The target is an acylphosphatase from Verrucomicrobiota, a member of a family of small enzymes that hydrolyze acyl phosphates.

Target sequence: MKKRLRAIYSGRVQGVGFRATVARLARHFPLEGAIWNRRDGRVELVVEGEQSAIAGLLDAIRDTHLAPWIDSVDVLWEEPTNQLRGFSISWEEDLHSGC

The binder is a 126-residue nanobody, numbered sequentially along its chain rather than by an antibody scheme.

Starting sequence: QVQLVESGGGLVQAGGSLRLSCAASGRTSGLLAMGWFRQAQGKEREFVATILIRLKIRYYTNSVKGRFTISRDDATNTVYLQMNSLKPEDTAIYYCAAGYSDDLLVADLPEGYNYWGQGTQVTVSS

In silico complex, binder last:
């Protein structure tokens, strides 16, 4: 069953290749999603796919060289939109509009 | 064996704030999750928020996102729930829970947790 997860990463996560690293990792999972910098210095990730694949991606991010720079991750499950295609690095305003 | 002691409950008016604390003692090494559930009168116990310690994940039920913040002090094995913008619907007994699973797939289920506190009452008046 398709699920949607939103994760917001806090720490030294902007300007360090974090978004590119996550996008590269995501290609190994059957997920669709987007990742972008927030204006408050955090990084926001949304993904859609099976729950186990989503959990696998989050665990894989913890296994990267970037793990020491992550202070915390705020997570919640949401209703799938079925509007994500592939995995992209996007701008915040595009994703707030639902497209 | 782990003991969990909640504190910080009370009576507050709508729009107000409370901070709950849960101190864990005993054989606390190896705990991987600590969090909060609540039970309103006549309802089933429901998930509020949890921390998955190894993964550094803070996970919330949707109805409290943006209003509640969970945090943990590693040195004291204490978890906190900061509750802002409280509503009458938040009225419940709040239970601290702790467990040995950090599996996100069961983090919002009571069976993902091995130990429970006795609960602390939060009452939000209109």
């Amino acid at each position: 069953m398709k699920k949607r997860l939103r994760a917001i990463y806090s720490g030294r996560v902007q300007g360090v290749g974090f978004r590119a690293t996550v996008a590269r990792l995501a290609r190994h999972f059957p997920l669709e999603g987007a990742i972008w910098n927030r204006r408050d210095g955090r990084v926001e990730l949304v993904v859609e796919g099976e729950q186990s694949a989503i959990a696998g991606l989050l665990d894989a991010i913890r296994d990267t060289h970037l793990a020491p720079w992550i202070d915390s991750v705020d997570v919640l499950w949401e209703e799938p939109t079925n509007q994500l295609r592939g995995f992209s690095i996007s701008w915040e305003e595009d994703l707030h509009s639902g497209c | 064996q782990v003991q969990l002691v909640e504190s910080g409950g009370g009576l507050v008016q709508a729009g107000g704030s409370l901070r709950l604390s849960c101190a864990a003692s005993g054989r606390t090494s190896g705990l991987l999750a600590m969090g909060w559930f609540r039970q309103a009168q006549g309802k089933e116990r429901e998930f509020v928020a949890t921390i998955l310690i190894r993964l550094k994940i803070r996970y919330y039920t949707n109805s409290v996102k943006g209003r509640f913040t969970i945090s943990r002090d590693d040195a004291t094995n204490t978890v906190y729930l900061q509750m802002n913008s409280l509503k009458p619907e938040d009225t419940a007994i709040y239970y601290c829970a702790a467990g040995y699973s950090d599996d996100l797939l069961v983090a919002d289920l009571p069976e993902g947790y091995n130990y429970w506190g006795q609960g602390t009452q939060v009452t939000v008046s209109s």

The site spans a target strand, D71 to E78, the neighboring L5 and R6, and a helix bearing Q51, A55, L58 and R62. The nanobody's CDR2 pairs with the strand through backbone hydrogen bonds, while CDR3 reaches toward the helix. All structures and effects here are computed, with nothing measured in a lab. Each trial is compared with the parent sequence, the best design up to that point.

What does R58K do? This CDR2 arginine forms a salt bridge with target D74, a hydrogen bond to S72, and backbone bonds to V73 and V75.

Prediction: The effect is strongly negative, and the model finds no reliable pose. Lysine keeps the charge, so charge alone appears insufficient here.

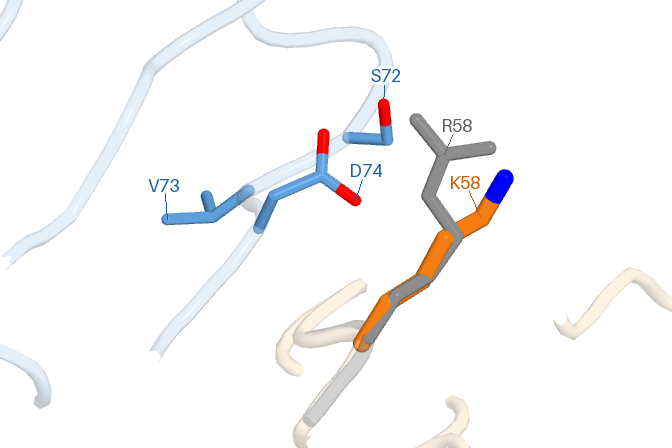
R58K near target S72, V73 and D74, with the old side chain gray, the new one orange and target residues blue. Dashes in these pictures mark polar contacts in a single prediction; only those that persist from model to model count as bonds in the text.

How does Y59S fare, replacing a CDR2 tyrosine that rests on target V75 and W77?

Prediction: Affinity decreases, and the binding mode becomes uncertain. Serine is probably too small to cover these hydrophobic residues.

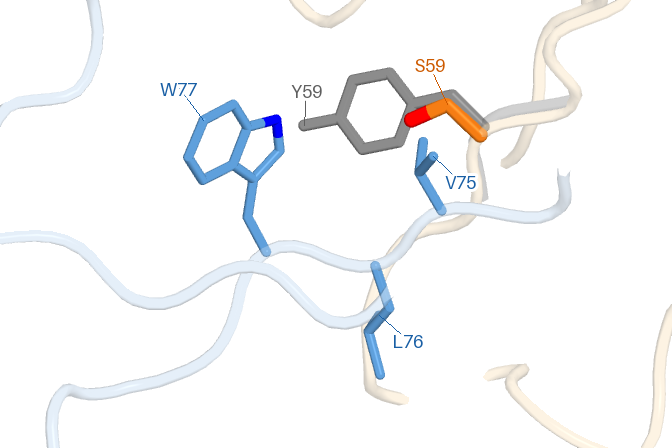
Y59S beside target V75, L76 and W77.

What about R58N, another replacement for the arginine that bonds to target S72 and D74?

Prediction: Binding is improved, and R58N enters the parent sequence. Asparagine keeps the backbone pairing, and it both hydrogen-bonds to and packs against target D74. Binder K56 also loses its contact with the like-charged target R62. A compact polar group may suit this strand better than a long, charged one.

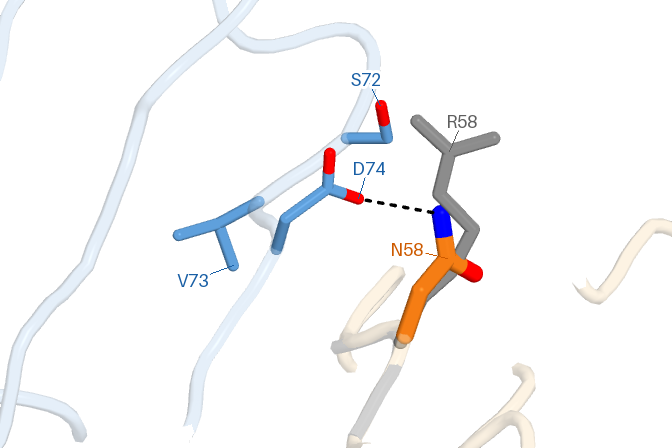
R58N with target S72, V73 and D74.

What happens with L104V+L105F in CDR3? Binder L104 only grazes target L5, L58, V75 and W77, while L105 lies against Q51, S52 and A55.

Prediction: Affinity drops sharply, with no convincing complex. Valine may reach too little and phenylalanine may crowd the helix, but this trial cannot separate them.

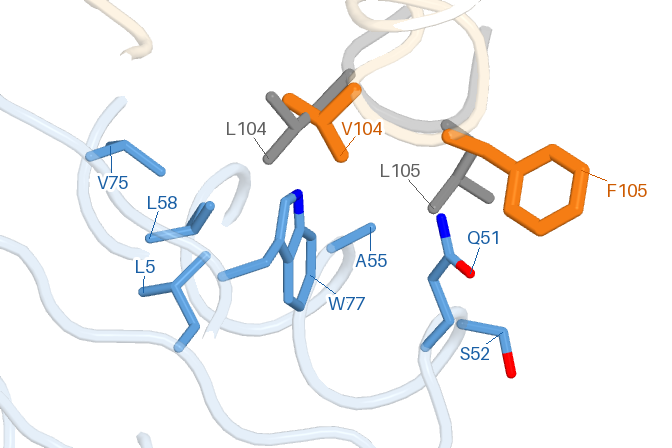
L104V+L105F among target L5, Q51, A55, L58, V75 and W77.

What does N58I do to the position that now hydrogen-bonds with target D74?

Prediction: The effect is large and negative, leaving no trustworthy pose. Isoleucine has no side-chain donor to offer the aspartate, a likely cost.

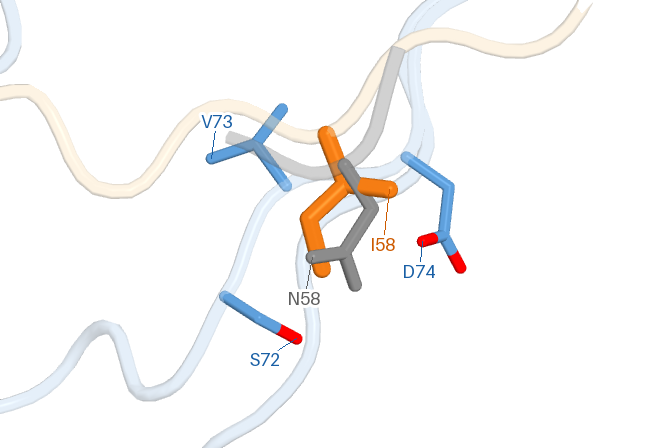
N58I next to target S72, V73 and D74.

How does R54G+L104F compare? Binder R54 in CDR2 has no lasting target contact, and L104 just brushes target L5, L58, V75 and W77.

Prediction: Affinity increases, and both substitutions are carried forward. F104 packs against all four residues, whereas G54 makes no steady contact. Binder N62 gains contact with target L76, and binder K56 loses a bond to the target's I70 backbone. Better filling of the hydrophobic pocket is a plausible cause, although glycine may contribute.

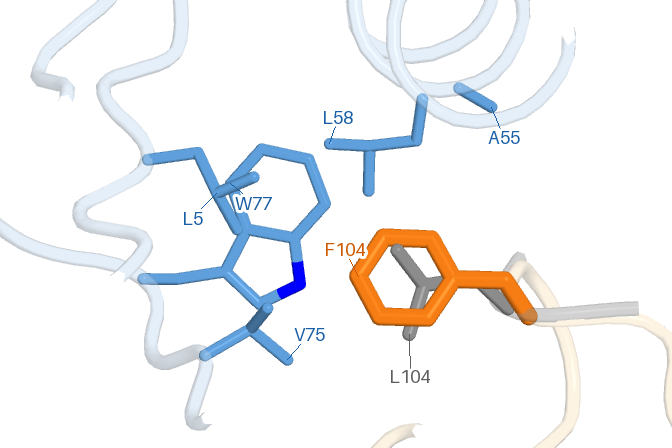
L104F amid target L5, A55, L58, V75 and W77.

What comes of S29F+Y59N? Binder S29 in CDR1 has no steady contact, while Y59 packs against target V75 and W77 and hydrogen-bonds to the latter.

Prediction: The pair is expected to reduce affinity greatly. F29 finds no partner, N59 retains only target V75, and binder N62 loses its bond to the W77 backbone. Losing the tyrosine is the likelier cause, though it is not isolated.

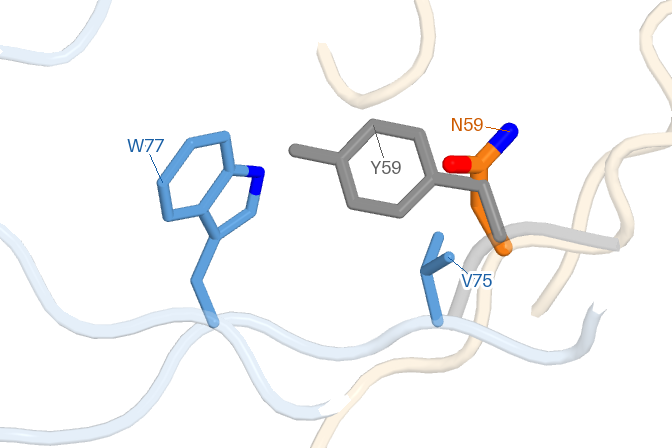
Y59N beside target V75 and W77.

And L105Y, at the CDR3 leucine that touches target Q51?

Prediction: Binding is much reduced. Tyrosine touches both target Q51 and A55, so the contacts do not explain the loss. A bulky ring may sit poorly against this helix.

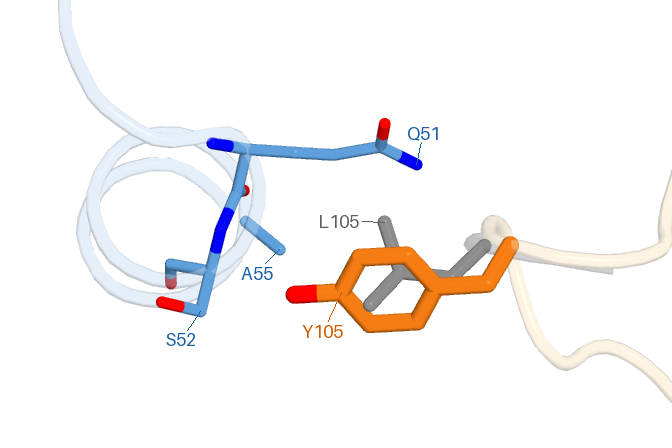
L105Y facing target Q51, S52 and A55.

What is the effect of I57K, where a CDR2 isoleucine sits against target V73 and V75?

Prediction: It is strongly negative, and no dependable pose emerges. Lysine would bring a charge to a hydrophobic patch near the positive target R62, which is probably unfavorable.

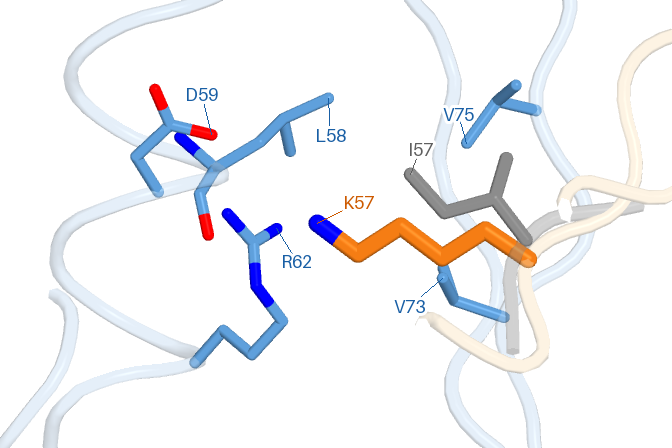
I57K laid onto the parent's pose, with target L58, D59, R62, V73 and V75.

How about V106S+D108E, at two CDR3 positions without persistent target contacts?

Prediction: Affinity decreases. Neither new residue engages the target, but binder N62 loses its bond to the target's W77 backbone. The effect may be indirect, through the shape of the loop.

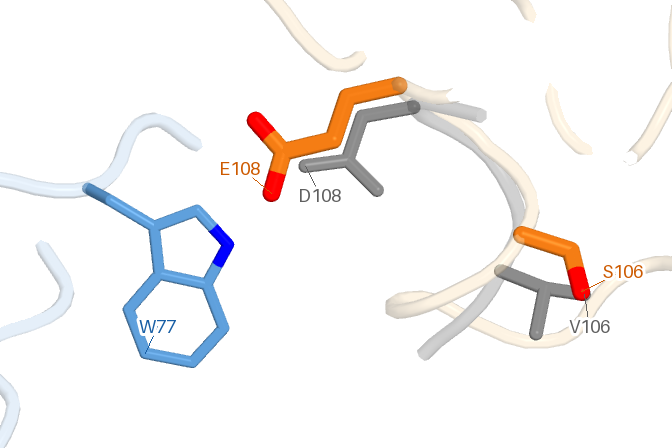
V106S+D108E with target W77.

What does I57M do at the isoleucine that meets target V73 and V75?

Prediction: The effect is positive, and I57M joins the parent sequence. Methionine touches the same two valines, so the contacts alone do not account for the gain. Its flexible, nonpolar chain may fit them more closely.

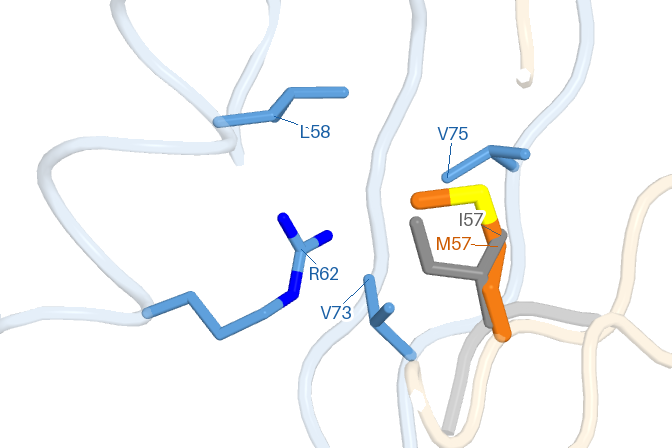
I57M near target L58, R62, V73 and V75.

What follows from L32A, at a CDR1 leucine with no steady target contact?

Prediction: Binding is essentially unchanged, and the parent sequence stays. Alanine also makes no contact, consistent with a position outside the interface.

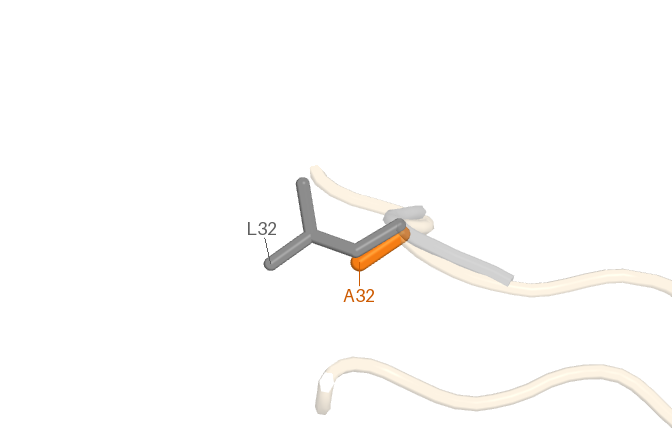
L32A, with no target residue close enough to draw.

How does Y59N+P110E fare? Binder Y59 contacts target V75 and W77, while P110 in CDR3 has no stable partner.

Prediction: Binding is reduced. E110 stays out of contact, N59 keeps only target V75, and binder N62 again loses its bond to W77. Binder K56 and F104 pick up target S72 and A55, respectively. The missing tyrosine ring is the suspected cause, as with Y59S, though P110E could play a part.

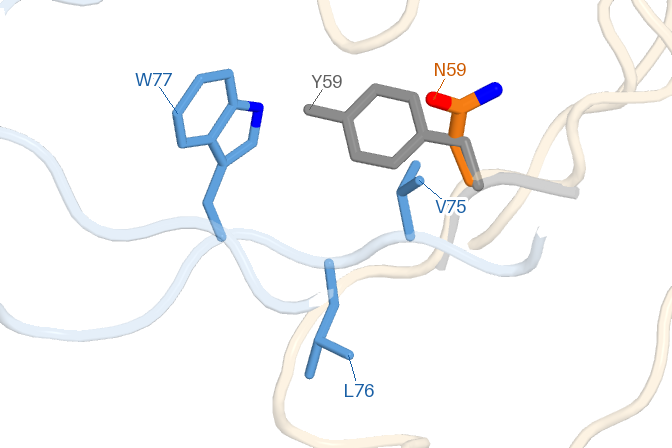
Y59N with target V75, L76 and W77.

What does D103N do at a CDR3 aspartate that has no lasting contact with the target?

Prediction: The effect is about neutral, and the substitution is not kept. Asparagine finds no partner either, so this charge seems to matter little.

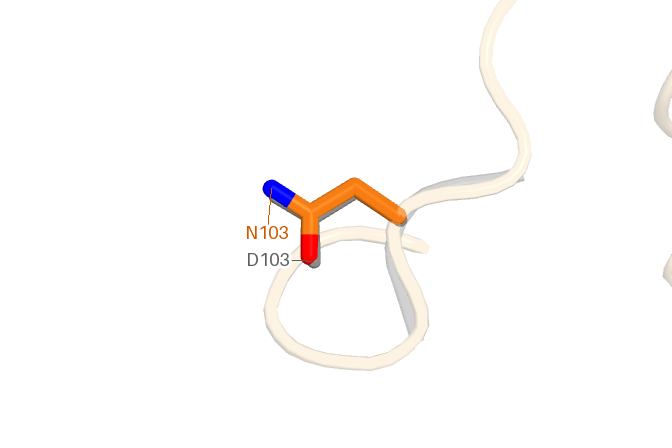
D103N, with no target residue near enough to show.

What happens with F104I, replacing the ring that packs against target L5, L58, V75 and W77?

Prediction: Affinity decreases. Isoleucine retains only target W77, and the contacts of binder N62 with target W77 and binder L105 with target A55 disappear. Hydrophobicity seems insufficient without the reach to fill the pocket.

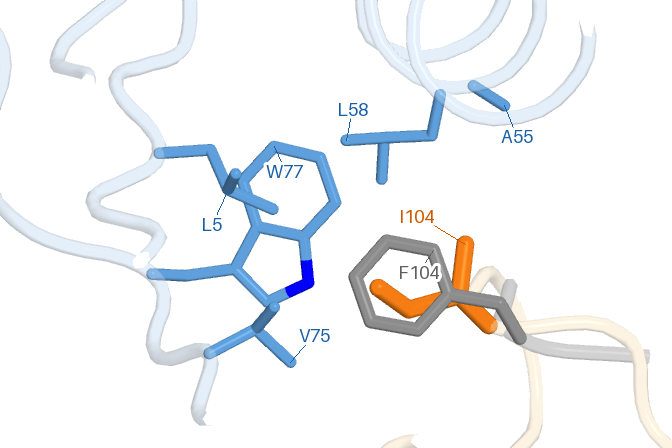
F104I among target L5, A55, L58, V75 and W77.

How does N58F compare, given the asparagine's hydrogen bond to target D74 and backbone bonds to V73 and V75?

Prediction: It is expected to reduce affinity substantially. Phenylalanine preserves the backbone pairing and lies against target S72 and D74, but the side-chain hydrogen bond is gone, as is binder Y60's packing against D74. As with isoleucine, a nonpolar group appears to be a poor partner for the aspartate.

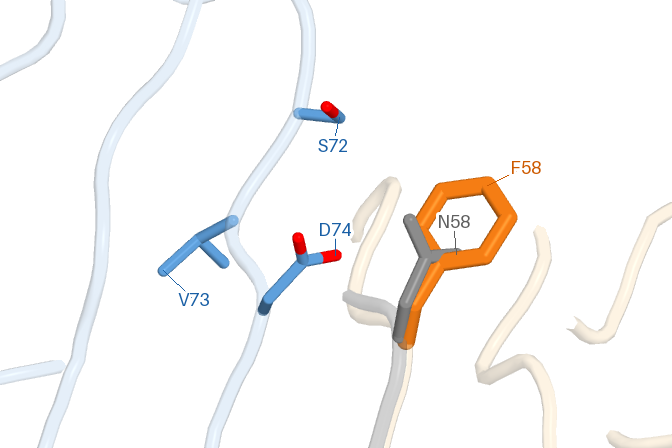
N58F beside target S72, V73 and D74.

And F104V, at the phenylalanine seated among target L5, L58, V75 and W77?

Prediction: Affinity falls steeply. Valine loses all four contacts and merely skims target A55, while the neighboring losses seen with F104I recur. The drop from phenylalanine to isoleucine to valine suggests that size matters here.

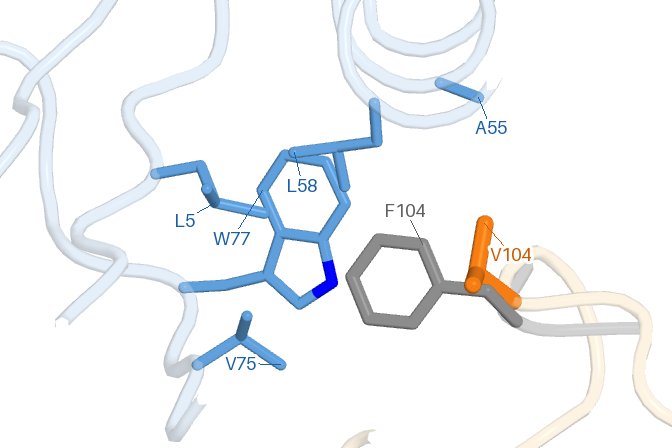
F104V with target L5, A55, L58, V75 and W77.

The best design overall carries R54G+I57M+R58N+L104F. Its interface is modelled with confidence, and its predicted binding is far better than that of the starting nanobody.

Final sequence: QVQLVESGGGLVQAGGSLRLSCAASGRTSGLLAMGWFRQAQGKEREFVATILIGLKMNYYTNSVKGRFTISRDDATNTVYLQMNSLKPEDTAIYYCAAGYSDDFLVADLPEGYNYWGQGTQVTVSS

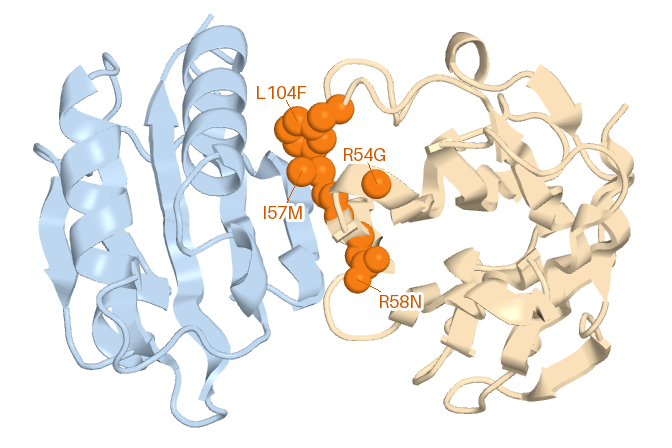
The final complex, with the target pale blue, the binder pale orange and side chains that differ from the start as orange spheres.

For this target, the predictions favor a binder that pairs its backbone with target V73 and V75, here through binder positions 56, 58 and 60, with framework N62 bonding to the W77 backbone. Along that stretch they favor a flexible hydrophobe at 57 against the two valines, asparagine at 58 to hydrogen-bond with target D74, and tyrosine at 59 over V75 and W77. In CDR3, they favor phenylalanine at 104 to fill the pocket of target L5, L58, V75 and W77, and leucine at 105 against the helix.

The substitutions to avoid, by these predictions, are lysine at binder 57 or 58, nonpolar side chains at 58, small polar ones at 59, shorter branched ones at 104 and aromatic rings at 105. Binder positions 32 and 103 appear tolerant, but the loss with V106S+D108E suggests that residues without target contacts can still matter.